The target is UPF0735 ACT domain-containing protein CA_C1234 from Clostridium acetobutylicum.

Target sequence: MEVVIKISTTEAKKYLLIDTSVLPDVFEEVIQVKELLRSAKVKDITEAVKKVGISRSTYYKYKDYVFNVSDGLKSQKVTISILIEHRRGTLSEVLDKLAQRCCNILTINQDIPINNTANVNITFDISGISGDVKNIVEELKKIKNVLKVEIVAME

Starting minibinder sequence: GEEERREAILRRLEEHADFNDWDMEELPDDRVLFRSRNGRLAFMADLAGFKSPRDAIRMRPVPPEAR

Here is the predicted structure of the unmutated complex.
């Protein structure tokens, strides 16, 4: 089971994907309480936390920070930021590669070029891909005149 | 005015097409269609989505037969 843990900082929110086998049991137990409540197998939070074996205060401490990836937090959309240098056909080559890898492109936002370079944000659906989206990102980095590729969001 | 703003946005979109090596076609209802030269990709931009000719150009894919 995989769990998303939200790390709250003063600068930015960060999330990690972590196998629960290396985490304290409390995080998986919080997920079990959420599942009991969602499935209506218990009457209320008091019954749920008692059944799982944690306190109400423990549940409330973590409930807004710990999520089950398989319960609809699974990423199906990725947004990348790419920096391209002006050469005929560079963006088309990037988009063709994404389509070739069965990424369904949803939106493209291209900024005004500065110093013959442009930033482009591309959001695409990965539900149909084979393998890891990181492999696709590495392929994009190999395209001539693609200067930088970063994953900036996964939803 | 409004006409001058629209023309500035259209010029920006023409430069955008040139930068990406795309063909551009103006359509009714303030829409612009971009097509890759190999015919495999097509994208739509709506002029109503721009507040300024300096805004990022937002596009969405459309079926290639929309040409």
């Amino acid at each position: 089971m995989e769990v998303v843990i939200k790390i709250s900082t003063t600068e930015a929110k960060k999330y990690l994907l972590i196998d629960t086998s290396v985490l304290p049991d409390v995080f998986e137990e919080v997920i079990q309480v959420k599942e009991l409540l969602r499935s209506a197998k218990v009457k209320d939070i008091t019954e749920a936390v008692k059944k799982v074996g944690i306190s109400r205060s423990t549940y409330y401490k973590y409930k807004d920070y710990v999520f089950n990836v398989s319960d609809g937090l699974k990423s199906q959309k990725v947004t990348i930021s790419i920096l391209i240098e002006h050469r005929r056909g560079t963006l088309s080559e990037v988009l063709d590669k994404l389509a070739q890898r069965c990424c369904n492109i949803l939106t493209i936002n291209q900024d005004i070029p500065i110093n013959n370079t442009a930033n482009v944000n591309i959001t695409f659906d990965i539900s149909g891909i084979s393998g890891d989206v990181k492999n696709i990102v590495e392929e994009l980095k190999k395209i001539k005149n693609v200067l930088k590729v970063e994953i900036v969001a996964m939803e | 005015g409004e006409e001058e703003r629209r023309e500035a946005i259209l010029r920006r979109l023409e430069e955008h097409a040139d930068f990406n090596d795309w063909d551009m076609e103006e359509l009714p209802d303030d829409r612009v269609l971009f097509r890759s030269r190999n015919g495999r990709l097509a994208f739509m931009a709506d002029l109503a989505g721009f507040k300024s000719p300096r805004d990022a150009i937002r596009m969405r894919p459309v079926p290639p037969e929309a040409r």

All structures and binding effects described here are computed predictions, and none has been measured.

## Design 1

What do H16->S, D21->P and F43->L do to the starting binder?

The result is expected to be a weaker binder, so the start remains the incumbent, the best design so far. P21 loses the aspartate's salt bridge to target R88, and L43, in strand 3, keeps target I108 but no longer reaches L95. S16 hydrogen-bonds to target Q110, and the pose shifts. Lost charge pairing and hydrophobic coverage may both contribute.

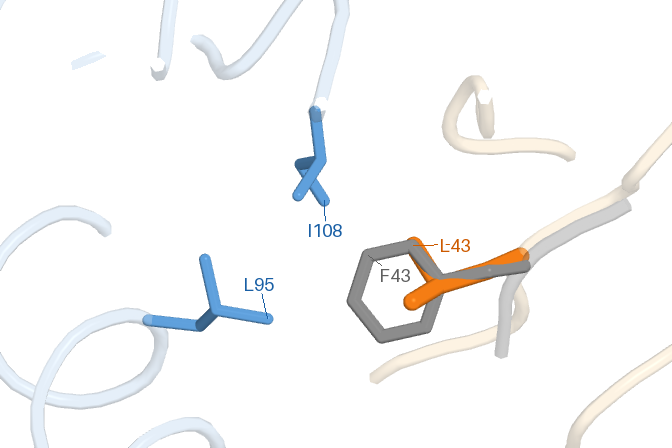
F43->L beside target L95 and I108, with the old side chain gray, the new one orange and target residues blue. Here and below, any dashes link polar atoms that lie close in one sampled model; a bond that most other predictions lack is treated as absent in the text.

## Design 2

How does the start fare with D21->W, R58->Q and P61->I?

It is expected to become a weaker binder. W21 lies against target R88 and G89 without a salt bridge, although binder D18 picks one up. In strand 4, Q58 only grazes target N109, while I61 adds a backbone hydrogen bond to target L106. These mixed changes single out no cause.

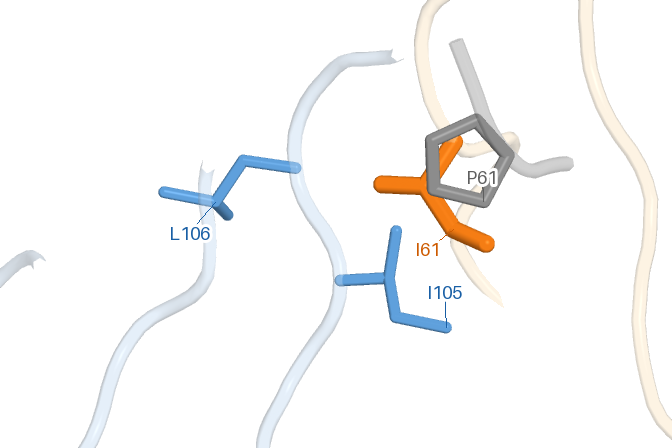
P61->I beside target I105 and L106.

## Design 3

What follows from F19->N alone, in helix 1?

This design is expected to be a slightly stronger binder and becomes the incumbent. F19 touched target I84, H86, Q110, P113 and A118, whereas N19 makes a backbone hydrogen bond with target G89. Binder D18 and N20 also gain hydrogen bonds to target R88 and S92, respectively. Removing the ring may let the helix settle against this target loop.

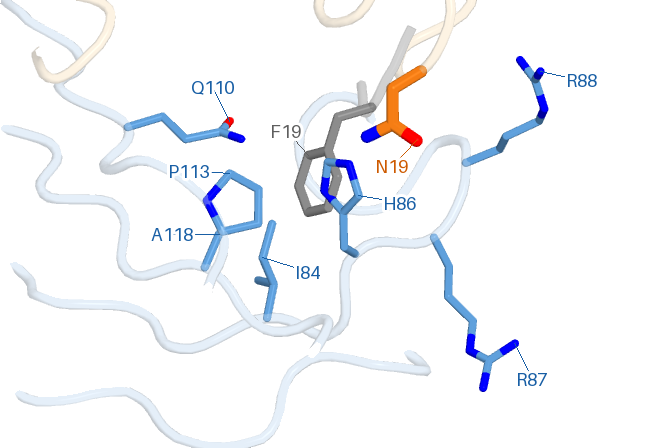
F19->N among target H86, R88, Q110 and their neighbors.

## Design 4

Does A66->E, near the binder's C-terminus, matter?

Predicted binding is about the same, and the incumbent stays. Neither residue holds a lasting contact with the target, so the added charge probably faces solvent.

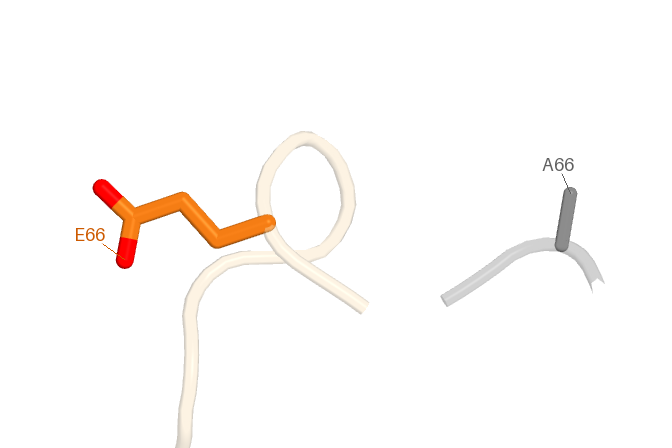
A66->E, with the old binder overlaid on the new pose and no target residue near enough to draw.

## Design 5

What happens with W22->M in the loop after helix 1?

A far weaker binder is expected. W22 hydrogen-bonds to target S92 and rests against S92 and L95, while M22 finds no steady partner. Binder R12 and R54 also lose target I112. Tryptophan combines a broad, rigid surface with a hydrogen-bond donor, and methionine's lack of both is a likely explanation.

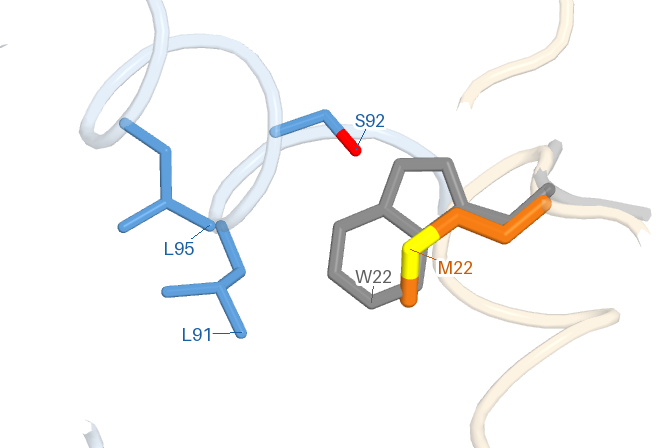
W22->M beside target L91, S92 and L95.

## Design 6

How does M59->Y, in strand 4, compare with the incumbent?

It is expected to be a slightly weaker binder and is dropped. Both residues pair their backbone with target I108 and lie against it. Nearby, binder R58 loses its contact with target N109, so the stiffer ring may nudge the strand, but the contacts at position 59 do not explain the difference.

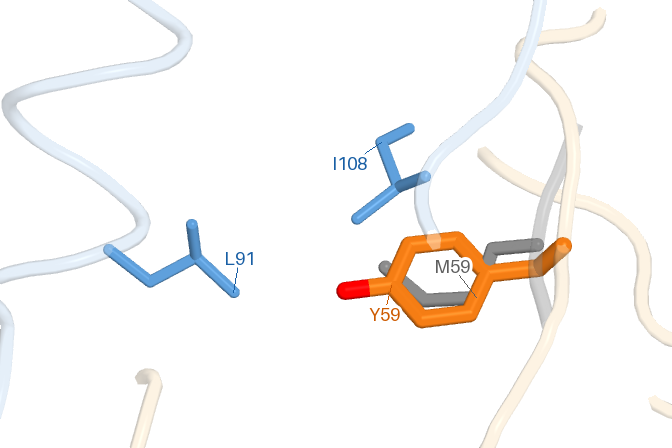
M59->Y beside target L91 and I108.

## Design 7

What comes of combining R12->I, W22->F and R60->Y?

The combination is expected to be a weaker binder. F22 is aromatic but cannot donate the hydrogen bond to target S92, and it only skims target L95. The shorter I12 scarcely reaches target I112, and position 60 stays at the margin of target L106. The change at 22 is a plausible cause, given design 5, but is not isolated here.

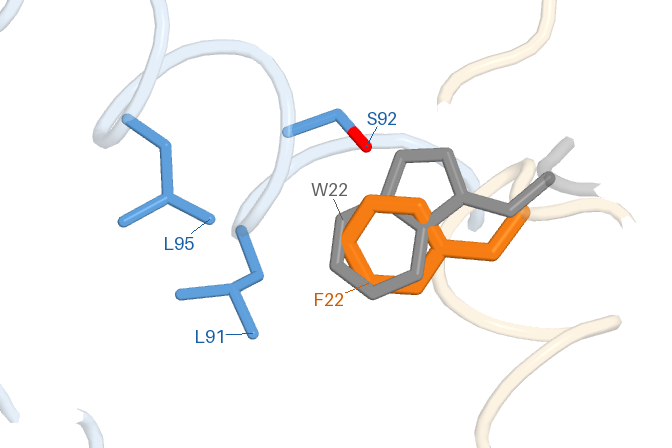
W22->F beside target L91, S92 and L95.

## Design 8

Where do H16->L, I57->M and P61->E lead?

They yield what is expected to be a far weaker binder. L16, like the histidine, only brushes target L91 and Q110, and M57 keeps the backbone bond to target Q110. E61 adds hydrogen bonds to the target backbone at I105 and L106, while binder R54 loses target I112. Placing a carboxylate beside hydrophobic residues may be costly, but the contacts do not account for so large a drop.

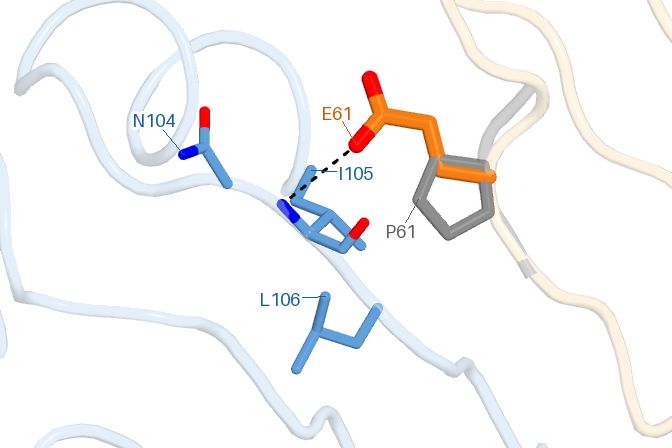
P61->E near target N104, I105 and L106, with the old binder overlaid on the new pose.

## Design 9

What is the effect of the loop substitutions N38->K, L41->E and A56->N?

This design is expected to be a far weaker binder. L41 sat against target L95 and D96, but E41 leaves both and only grazes target A99. K38 makes no lasting contact, while N56 gains hydrogen bonds to target N109 and D111. Those gains may be outweighed by replacing a hydrophobic contact with a negative charge near the target's acidic D96.

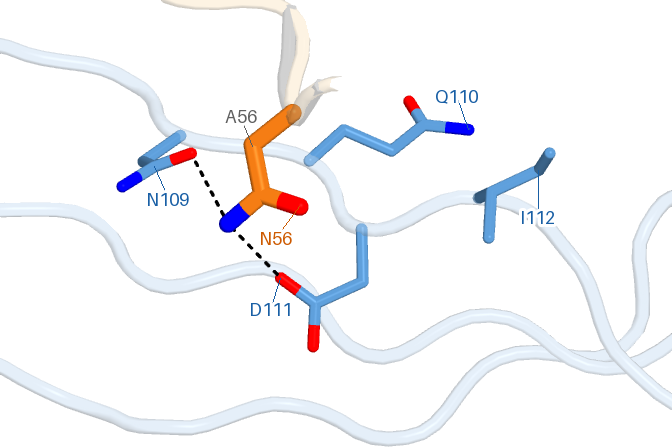
A56->N beside target N109, Q110, D111 and I112.

## Design 10

How do N19->L, S36->Q and K51->G change the prediction?

A slightly stronger binder is expected, and all three enter the incumbent. L19 keeps the backbone bond to target G89 and adds contact along target H86, R87 and R88. Q36, longer than serine, reaches target S92 and D96 with hydrogen bonds. Position 51 stays off the interface. Either set of new contacts could supply the gain.

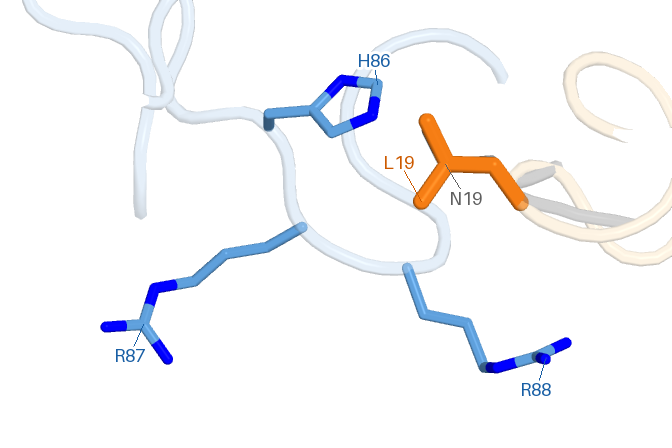
N19->L beside target H86, R87 and R88.

## Design 11

What does W22->M do in this new incumbent?

Again the result is expected to be a weaker binder. M22 gives up target S92 and hardly meets L95, and binder N20 loses its hydrogen bond to the backbone of target S92. A new bond from binder N38 to target D96 apparently does not compensate. Tryptophan is thus favored over methionine in both backgrounds.

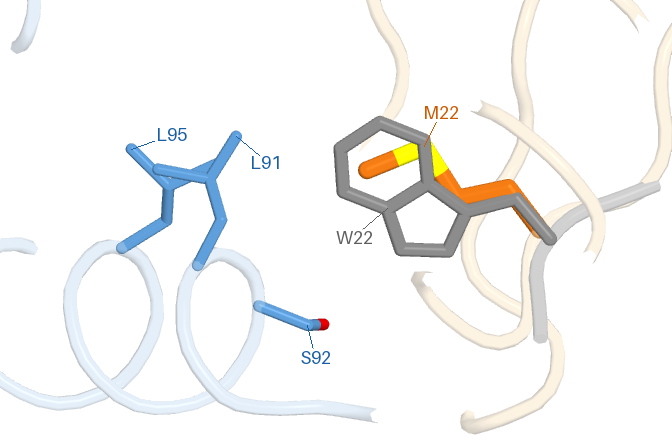
W22->M with target L91, S92 and L95.

## Design 12

What if the incumbent takes L41->K and R60->F?

It is expected to be a weaker binder. K41 loses the leucine's contact with target L95 and retains little with A99, while F60 remains peripheral to target L106. The salt bridges to target R88 disappear, as does binder W22's hydrogen bond to target S92. Together with design 9, this suggests that neither charge suits position 41, though neither was tried alone.

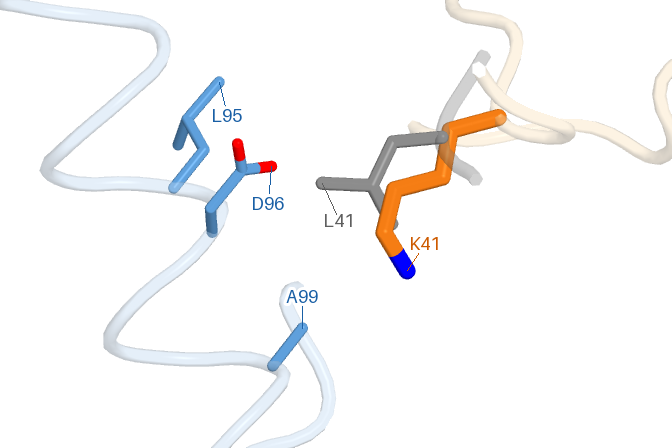
L41->K beside target L95, D96 and A99.

## Design 13

How does a design with D21->E, R58->T and M59->P fare?

It is expected to be a far weaker binder. No reliable pose emerges, so the new contacts are unknown. Previously D21 formed a salt bridge with target R88, R58 touched target N109, and M59 paired with the backbone of target I108. Proline lacks an amide hydrogen and fits strands poorly, which makes disrupted pairing a reasonable but unproven explanation.

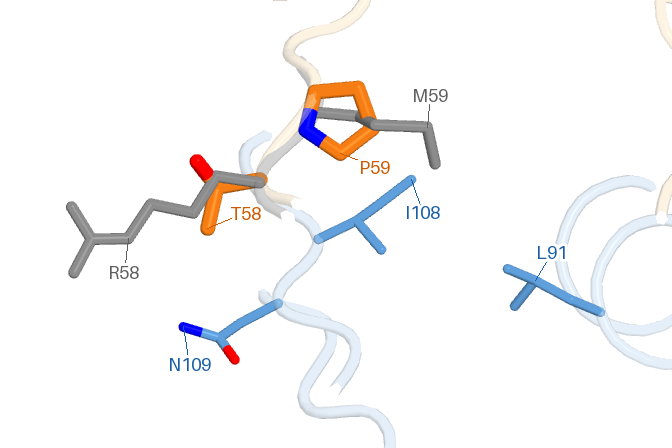
M59->P and R58->T with target L91, I108 and N109.

## Design 14

What results from D29->G and P61->A?

The pair is expected to give a stronger binder, which becomes the incumbent. Position 29 stays clear of the target. A61 gives up proline's contact with target I105 but keeps L106 and gains a backbone hydrogen bond to it, extending the strand pairing. Isoleucine and glutamate made that bond too, in designs 2 and 8, so it guarantees nothing. Alanine's small size may matter, or the accompanying substitutions may explain the difference.

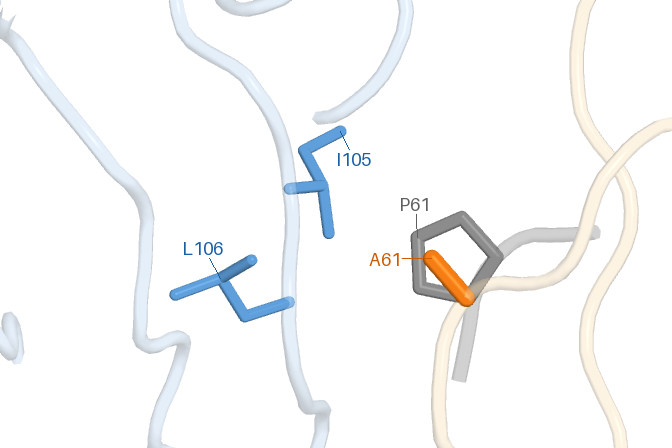
P61->A beside target I105 and L106.

## Design 15

Do R12->H and Q36->N shift the balance?

The design is expected to be a comparable binder, and the incumbent stands. N36 preserves the hydrogen bond to target D96, suggesting that either amide serves. H12 loses target I112, as does binder R54, while binder L41 and A56 gain contacts with target A99 and D111, respectively. These changes may be minor or may cancel.

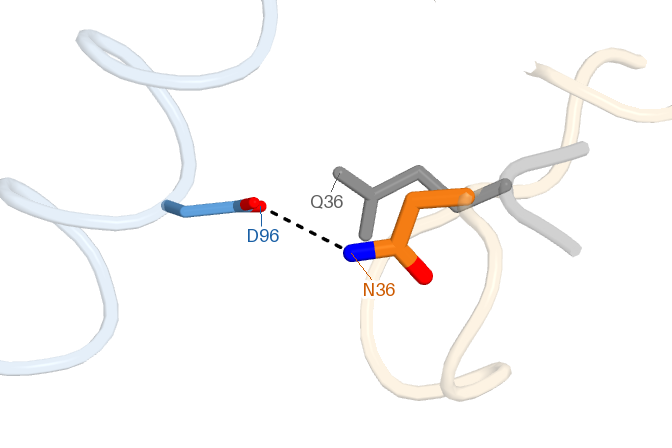
Q36->N beside target D96.

## Design 16

What do R12->Y, L41->Y and R54->I do together?

A weaker binder is expected. Y12 and I54 both maintain contact with target I112. Y41 keeps target L95, extends to A99 and I105, and hydrogen-bonds to the target backbone at A99 and C103. Meanwhile binder Q36 loses its bond to target D96, and binder R58 leaves target N109. The bulkier Y41 may displace its neighbors, though the contacts give no clear cause.

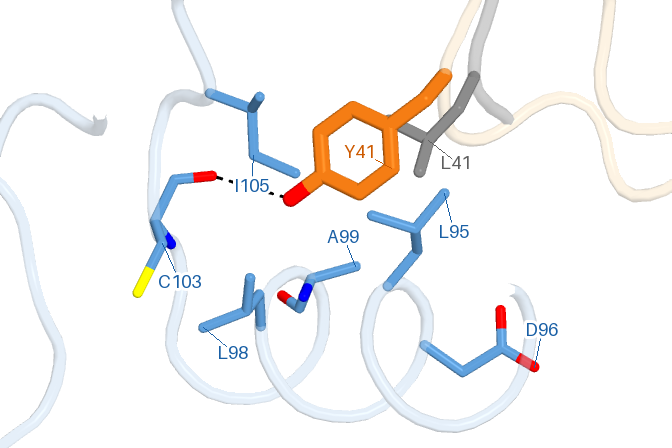
L41->Y among target L95, D96, L98, A99, C103 and I105.

## Design 17

How does the incumbent respond to H16->F and A48->R?

It is expected to become a stronger binder, and both substitutions are kept. In helix 1, H16 hydrogen-bonded to target Q110, whereas F16 lies against both Q110 and L91 of the target. Position 48 has no steady contact before or after. Covering the target's leucine with a nonpolar ring is therefore the likelier explanation, although H16->F was not tried alone.

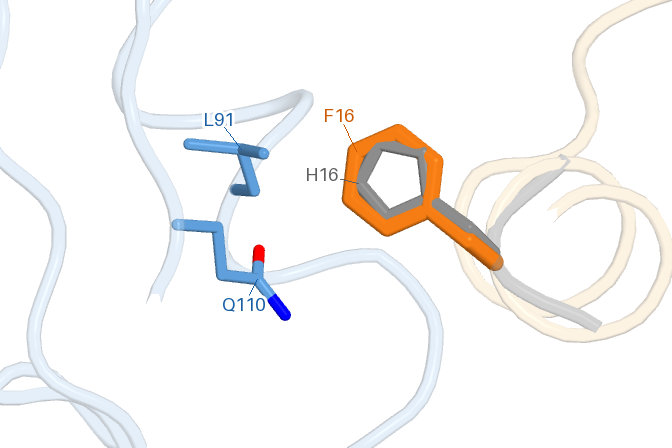
H16->F beside target L91 and Q110, with the old binder overlaid on the new pose.

## Design 18

What is the outcome of A45->V, R54->D and A56->P?

This design is expected to be a slightly stronger binder and takes over as incumbent. P56 settles against target D111, which alanine only brushed, and D54 keeps the arginine's contact with target I112. V45 stays off the interface, and binder L41 loses target L95. Proline may steady the loop leading into strand 4, but the credit cannot be assigned.

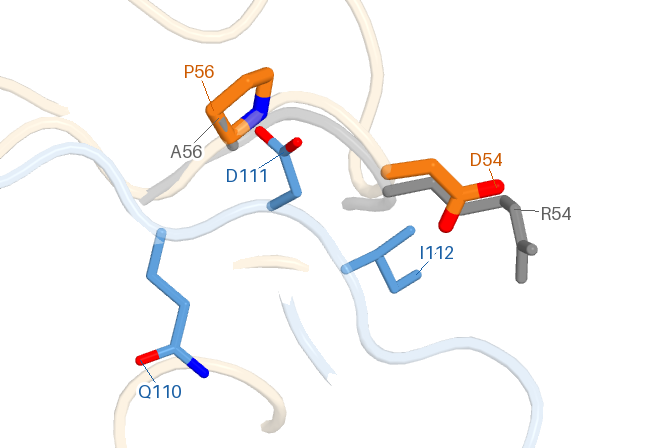
A56->P and R54->D beside target Q110, D111 and I112.

## Design 19

What happens with D18->E, I57->H and R60->M?

The result is expected to be a far weaker binder. E18 keeps a backbone hydrogen bond to target R88 but loses the salt bridge. H57 preserves backbone pairing with target Q110, and M60 stays marginal to target L106 and T107. Binder R12, N20 and P56 lose target I112, L91 and D111, respectively. The lost salt bridge and this wider loosening could both contribute.

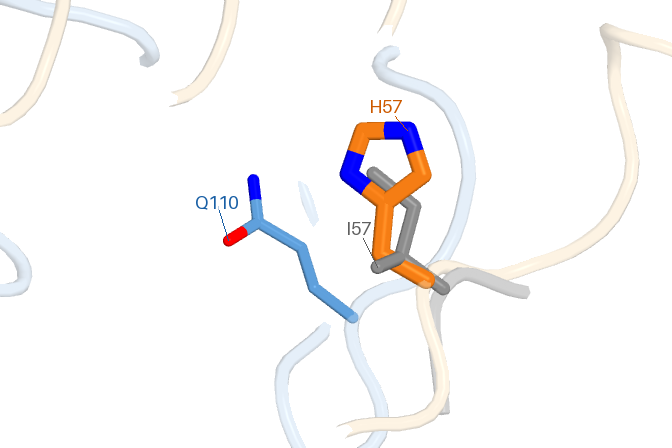
I57->H beside target Q110.

## The final design

Design 18 is the best overall and is expected to be a far stronger binder than the start. It carries H16->F, F19->L (by way of asparagine), D29->G, S36->Q, A45->V, A48->R, K51->G, R54->D, A56->P and P61->A, and its interface is predicted with confidence.

Final sequence: GEEERREAILRRLEEFADLNDWDMEELPGDRVLFRQRNGRLAFMVDLRGFGSPDDPIRMRAVPPEAR

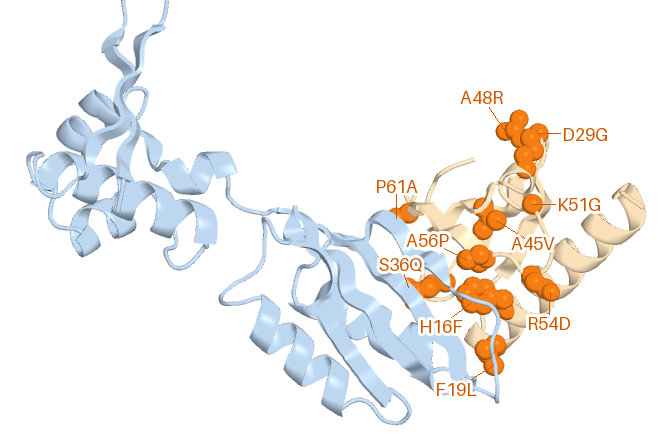
The final complex, with the target pale blue, the binder pale orange and side chains that differ from the start as orange spheres.

## What this target wants

The predictions favor a binder strand paired with the target's, through backbone bonds from binder I57, M59 and A61 to target Q110, I108 and L106. Isoleucine at 57, flexible methionine at 59 and a small residue at 61 are the preferred combination. Nearby, binder P56 meets target D111, while R12 and D54 meet target I112.

Against the target helix, they favor hydrophobic coverage edged with hydrogen bonds. Binder W22, which spans target S92 and L95, has the clearest support. Aromatic F16 and F43 cover target L91 and L95, and an amide at binder position 36 reaches target D96. At the adjoining target loop, binder L19 supplies nonpolar contact and a backbone bond to G89, while acidic binder D18 pairs with target R88.

The predictions argue against replacing binder W22 and, mildly, against tyrosine at 59. With less certainty, because the substitutions came in groups, they also disfavor proline at 59, a charge or tyrosine at 41, and methionine or histidine at 57. Extra contacts at one position do not by themselves make a stronger predicted binder.